A binder for this bacterial toxin, a RelE/ParE family member from a type II toxin-antitoxin system, faces a mixed chemical problem. It must cover nonpolar side chains on the target's helices, accommodate the charged groups among them, and meet a strand whose backbone offers hydrogen bonds. All structures and binding effects described here are inferred by computation, not observed.

Target sequence: MQQRPQHLDLAMTYSAYREIEMVPQDAVEHVSQAILALADDPCPEGAVMLEDARGCYYLAVDGWYILYHLSEGMDSLTILGVLDGPEHTVH

Starting minibinder, 87 residues: SISDLEKIYAAFLKLAPVLEEAKEPVEKEVNYNGNIISLSYDPKEDSSEVELEKDGKIRKAIRRGNTLFVSVIDKNGKEEIRTFKLI

Co-folded model of the target and the binder:
Amino acid sequence: MQQRPQHLDLAMTYSAYREIEMVPQDAVEHVSQAILALADDPCPEGAVMLEDARGCYYLAVDGWYILYHLSEGMDSLTILGVLDGPEHTVH
Amino acid sequence: SISDLEKIYAAFLKLAPVLEEAKEPVEKEVNYNGNIISLSYDPKEDSSEVELEKDGKIRKAIRRGNTLFVSVIDKNGKEEIRTFKLI
């Protein structure tokens, strides 16, 4: 039986929905594009799994962090937050 | 093409929450990156909509209650509606 196309139930928390308002105009298109792309590829290059939060990942885009949860069966994805990243990189 | 649909989604996410604070129905048009975008919010129905007309086509992003409906282009170039549940 060949693998069927992924059917992913998508959700976003109200806090994530409202946090996107704070994303500046010069980043909001890239952040929004990354959110849409997670529906097609929930583990893209650059996604980082959180150590102590099962199924949770973040993806950094233009200094903003998209926090999301992916269910164990990979049948649902929830955008949990869109957060401004602290300036703490060593580069 | 795909970039245009992603831009309407970004515009919706940036602009709709501001409109959703209104206590009365709001309708307005704005010029967004050279495109005329129509925005509306109906507090009675808890429904907001952003609409872009470009190249003779109308594309929309809608929130109705706890559901977002967003037009996207899939990997085959076909336009489809993608749904997010707000929780």

Initially, the binder's first helix lies across target Tyr17, Ile20, Val28 and Leu36, while its sixth strand pairs with the target backbone at Leu10, Met12 and Tyr14. Each trial modifies the current lead, the best design so far, and is judged against it.

The first trial checks R63Q with I87Q in silico, and the pair looks like a large downgrade. Binder Arg63 had rested against target Tyr17, and binder Ile87 had touched target Thr13 while forming backbone hydrogen bonds. The variant cannot be placed reliably, so neither substitution can be singled out.

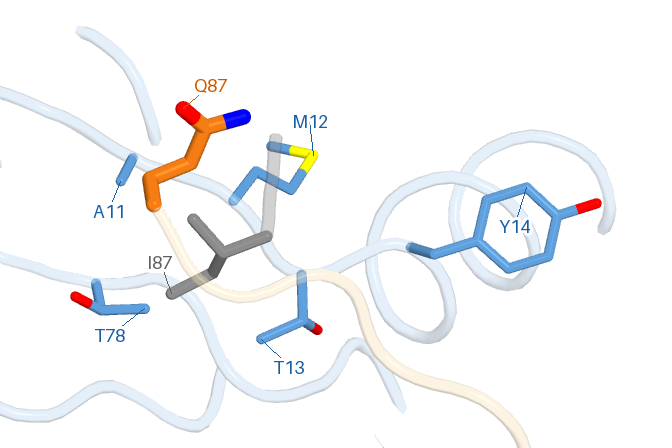
I87Q beside target Met12, Thr13 and Tyr14, with the old side chain gray, the new one orange and target residues blue. Dashes in these pictures mark polar contacts in a single prediction; some don't hold up in repeat predictions, and the text doesn't count them.

Owing to E6A and Y9L, the predicted complex strengthens greatly. Binder Ala6 meets target Ser32 as well as Gln33, and binder Leu9 keeps the tyrosine's contacts with target Ser32 and Leu36. Smaller side chains may let the helix settle closer: binder Ile2 now reaches target Leu36 and Ala37, and binder Lys7 forms a salt bridge with target Glu29, although a few other contacts lapse. Both substitutions enter the current lead.

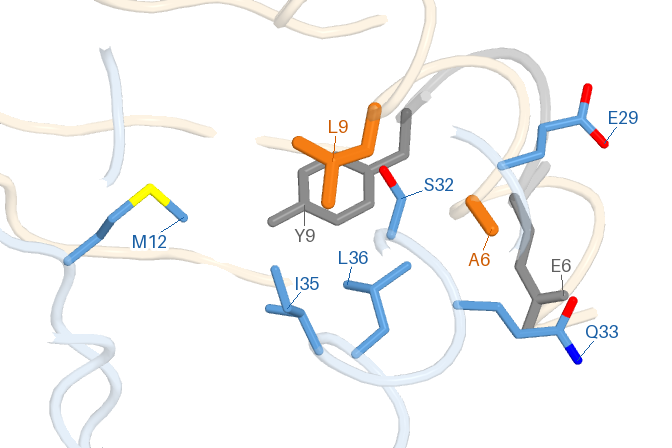
Y9L and E6A near target Ser32, Gln33 and Leu36.

Relative to the current lead, L9N, A10N and R82Y together seem to disfavor the modelled complex strongly. The binder shifts, its Asn9 bonding to the backbone of target Val23 and its Asn10 losing hold of target Val28 and Glu29. Binder Tyr82 replaces a salt bridge to target Asp40 with a hydrogen bond. Polar amides plausibly suit this helix face poorly, though the three effects are not separated.

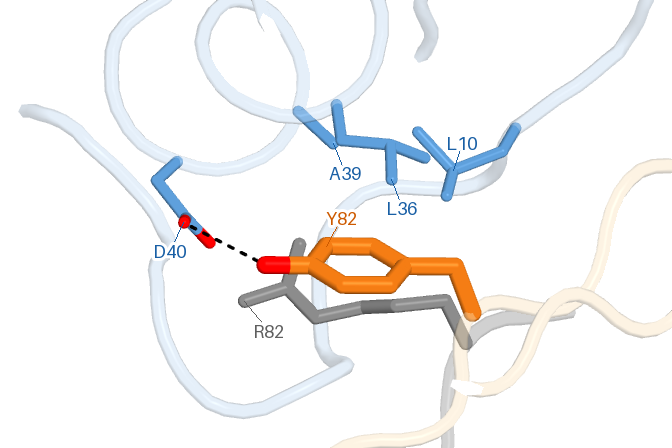
R82Y near target Leu36, Ala39 and Asp40.

When A6R is tried, computed binding drops sharply. The arginine retains target Gln33 but gives up Ser32, and binder Ile2 loses target Ala37. Glutamate also lacked the Ser32 contact, which suggests that length matters here more than the sign of the charge.

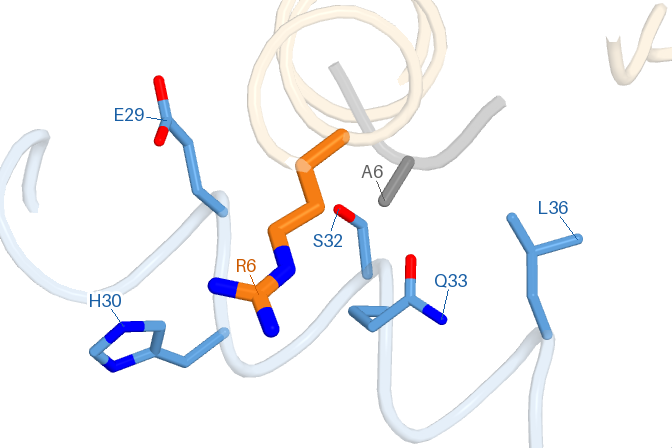
A6R near target Glu29, Ser32 and Gln33.

As far as predicted binding goes, F12G is about neutral. Glycine abandons the ring's contact with target Tyr17, perhaps cheaply because other binder residues also cover that tyrosine. The current lead keeps Phe12.

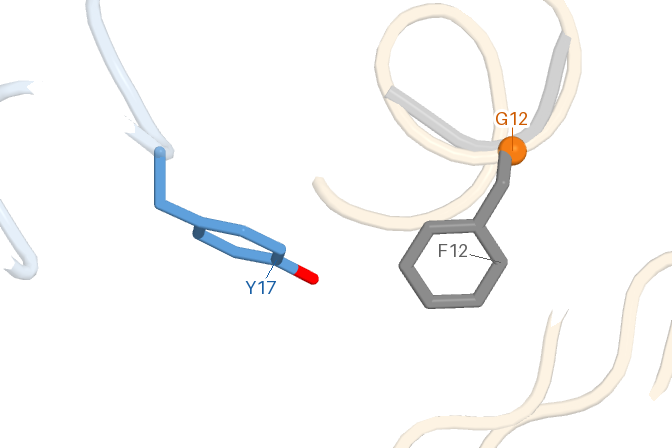
F12G beside target Tyr17.

Checked in silico, S3Y, K7N and A10Y look like a severe setback. Binder Ser3 had only grazed target Gln33, but binder Lys7 had paired with target Glu29, and binder Ala10 had sat against target Val28 and Glu29. Crowding or lost charge pairing could be responsible, but no dependable structure emerges to distinguish them.

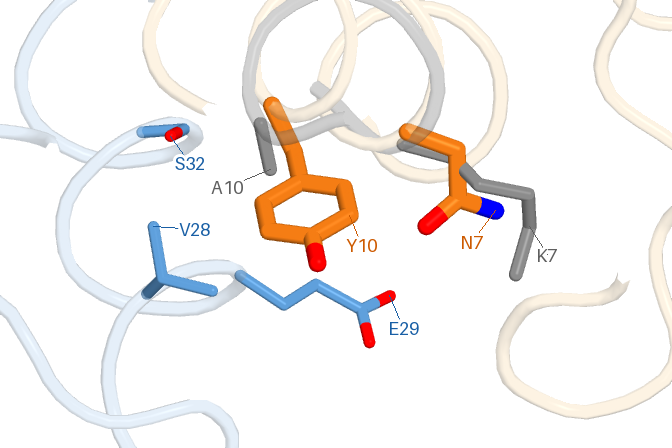
A10Y and K7N near target Val28, Glu29 and Ser32.

With L13F, the complex is predicted to strengthen. Binder Phe13 preserves the leucine's contacts with target Tyr17 and Ile20 and also reaches target Met12, while binder Pro17 moves from target Tyr17 to Glu21. The broader aromatic side chain probably fills this nonpolar patch better, and it is carried forward.

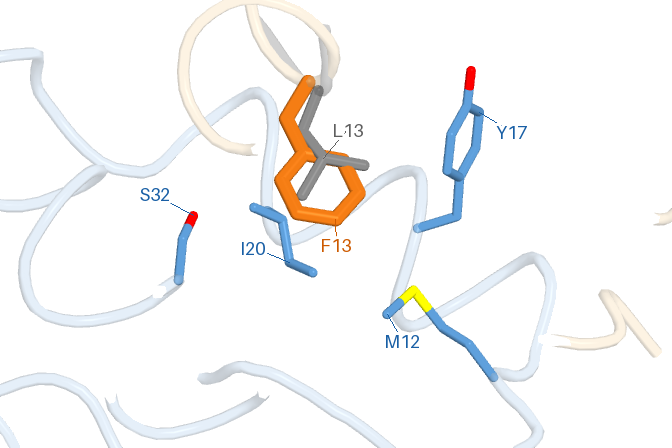
L13F among target Met12, Tyr17 and Ile20.

Compared with the current lead, K7L seems to leave modelled complex formation unaffected. Leucine still lies against target Glu29 but cannot form the salt bridge. Such ion pairs often gain little once the cost of shedding water is paid, which may apply here. The binder retains Lys7.

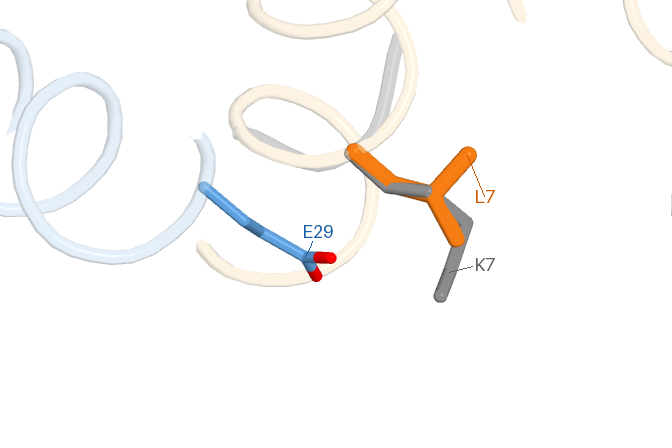
K7L beside target Glu29.

The next trial tries L5A, N33R and R82Y, and binding rises, per the model. Binder Ala5, like the leucine before it, scarcely meets target Leu36, whereas binder Arg33 makes fuller contact with target Gln25 than asparagine did. Binder Tyr82 keeps target Leu36, adds Ala39 and hydrogen-bonds to Asp40 in place of the salt bridge. A phenol suits a nonpolar surface ending in a carboxylate, but the credit belongs to the group, and all three join the current lead.

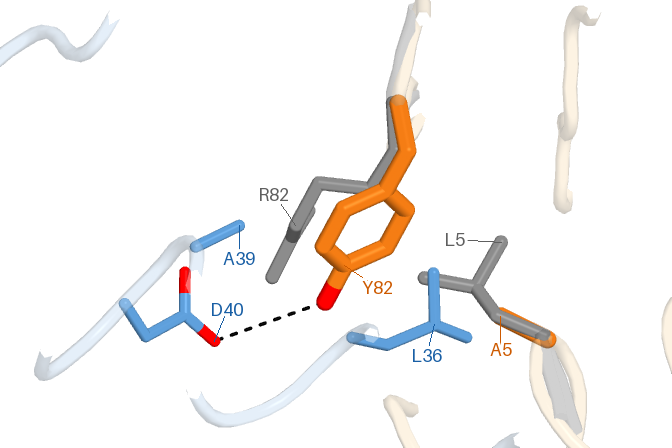
R82Y and L5A near target Leu36, Ala39 and Asp40.

For expected affinity, R63L with I87V is neutral. Binder Leu63 covers target Tyr17 as arginine did, and binder Val87 maintains the backbone bonds to target Met12 and Tyr14. Nonpolar replacements are thus tolerated where the pair of glutamines was not, though neither is adopted.

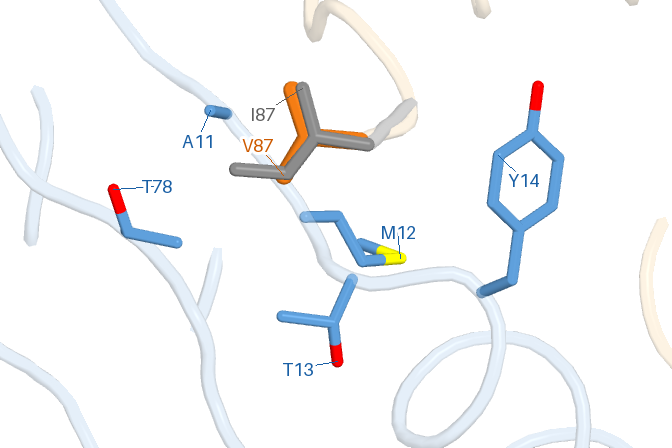
I87V along target Ala11, Met12, Thr13 and Tyr14.

An in silico check of I2M looks like a wash. Methionine holds target Leu36 and Ala37 and extends to Asp40, but binder Ala6 loses target Ser32 and binder Asn66 loses its hydrogen bond to target Tyr14. These changes may cancel, and isoleucine stays.

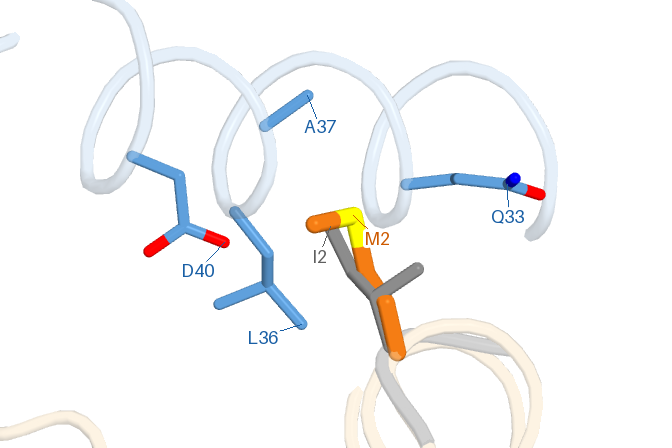
I2M near target Leu36, Ala37 and Asp40.

With N66F and T83V, the predicted complex stays about as stable as before. Binder Phe66 forfeits the bond to target Tyr14 without finding a lasting partner, and binder position 83 only brushes target Leu10 either way. That loop hydrogen bond appears dispensable, and the current lead is unchanged.

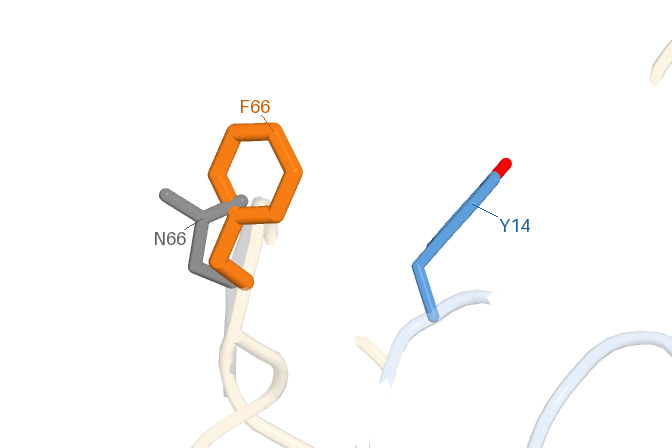
N66F beside target Tyr14.

Against the current lead, A10I with K85L seems to disfavor binding heavily in the model. Binder Ile10 adds target Ser32 to the alanine's contacts, while binder Leu9 loses that serine and binder Lys7 leaves target Glu29. Binder Leu85 preserves the backbone pairing and touches target Ala11. Crowding by the branched isoleucine is the likelier cause, although it is not tested alone.

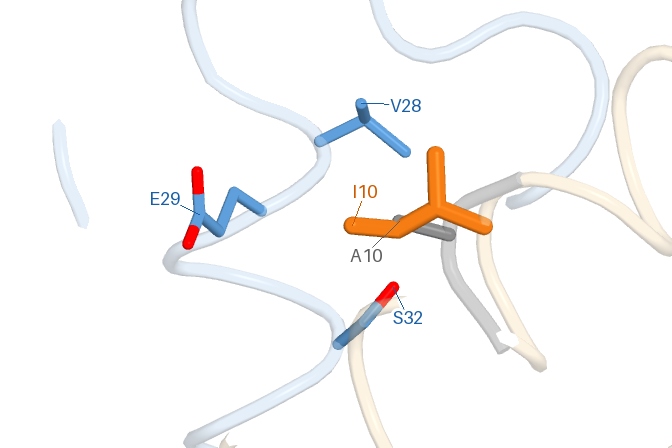
A10I against target Val28, Glu29 and Ser32.

When A10G is tried, computed binding holds steady. Glycine merely skims target Val28 and Ser32, where alanine had rested on Val28 and Glu29. Staying small may therefore matter more here than making contact. Alanine is retained.

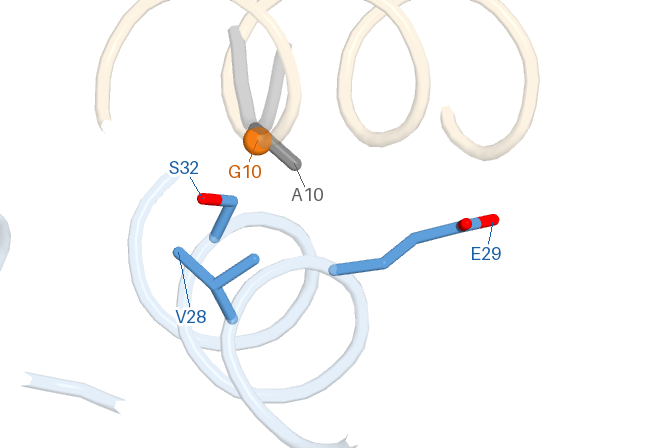
A10G near target Val28, Glu29 and Ser32.

As far as modelled binding goes, K14R with K85R is neutral and is not kept. Binder Arg14 retains the hydrogen bond to the backbone of target Val23, loses the one to Glu21 and gains contact with Gln25. Binder Arg85 pairs with target Leu10 and Met12 as lysine did, as expected of bonds made through the main chain.

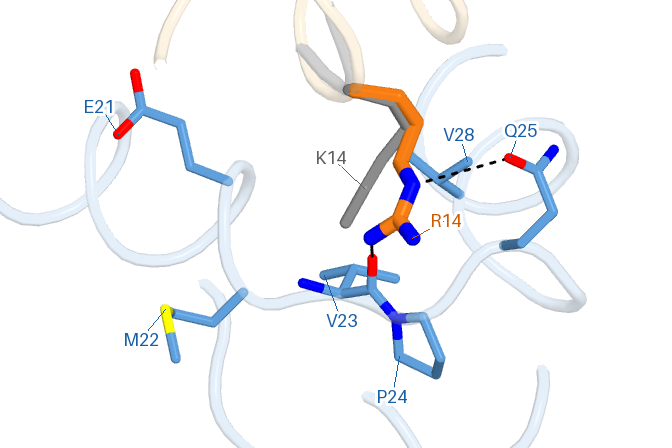
K14R near target Glu21, Val23, Gln25 and Val28.

Checked in silico, the reversal F13L looks like a downgrade. Both side chains touch target Tyr17 and Ile20, and the ring's contact with target Met12 has already lapsed in the current lead, so that contact cannot explain the preference. Binder Tyr82 loses its bond to target Asp40, yet binder Glu20 gains one to target Tyr17 and escapes the like charge of target Glu21. The contacts give no clear explanation, though better filling by the ring remains plausible.

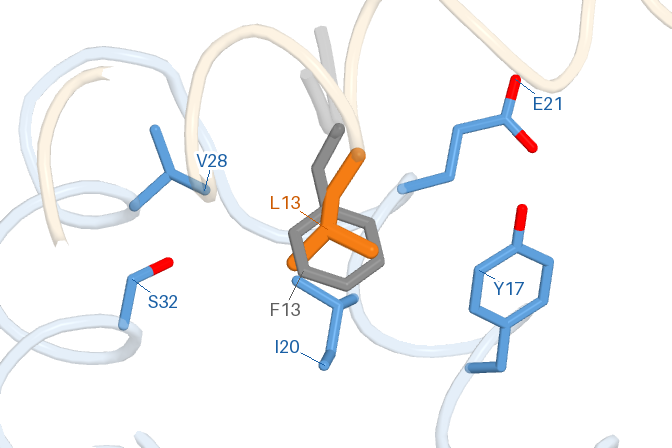
F13L among target Tyr17, Ile20 and Glu21.

The best design overall carries L5A, E6A, Y9L, L13F, N33R and R82Y. Its interface is modelled with confidence, and it is predicted to bind far better than the starting design.

Final sequence: SISDAAKILAAFFKLAPVLEEAKEPVEKEVNYRGNIISLSYDPKEDSSEVELEKDGKIRKAIRRGNTLFVSVIDKNGKEEIYTFKLI

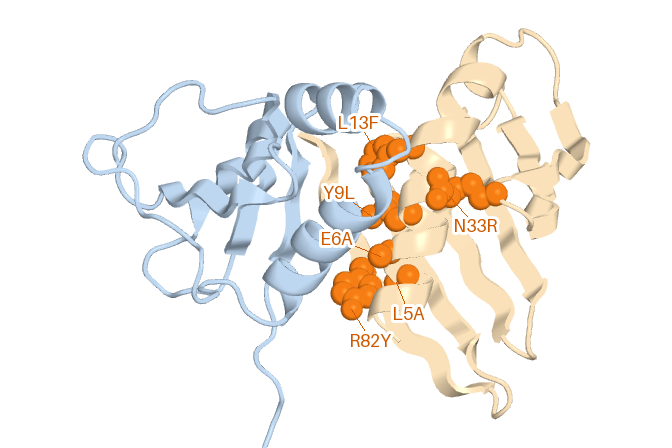
The whole final complex, with the target pale blue, the binder pale orange and side chains that differ from the start as orange spheres.

For this target, the predictions favor a closely seated helix beside a paired strand. On the binder's helix, that means a small residue at position 6, alanine or glycine at 10, and phenylalanine at 13 against target Tyr17 and Ile20. Aliphatic side chains at binder positions 2 and 9 cover target Leu36. On the binder's strand, Phe84 and Leu86 supply nonpolar packing, though neither is varied, while positions 85 and 87 supply backbone hydrogen bonds, with isoleucine or valine acceptable at 87. Binder Leu9, Arg33 and Tyr82 are supported only as parts of combinations, and the binder's Lys7 salt bridge, Phe12 ring and Asn66 hydrogen bond appear optional.

The clearest thing to avoid is a long, charged side chain at binder position 6. Combined substitutions also argue, less directly, against residues larger than alanine at 10, asparagine at 9, and glutamines together at 63 and 87.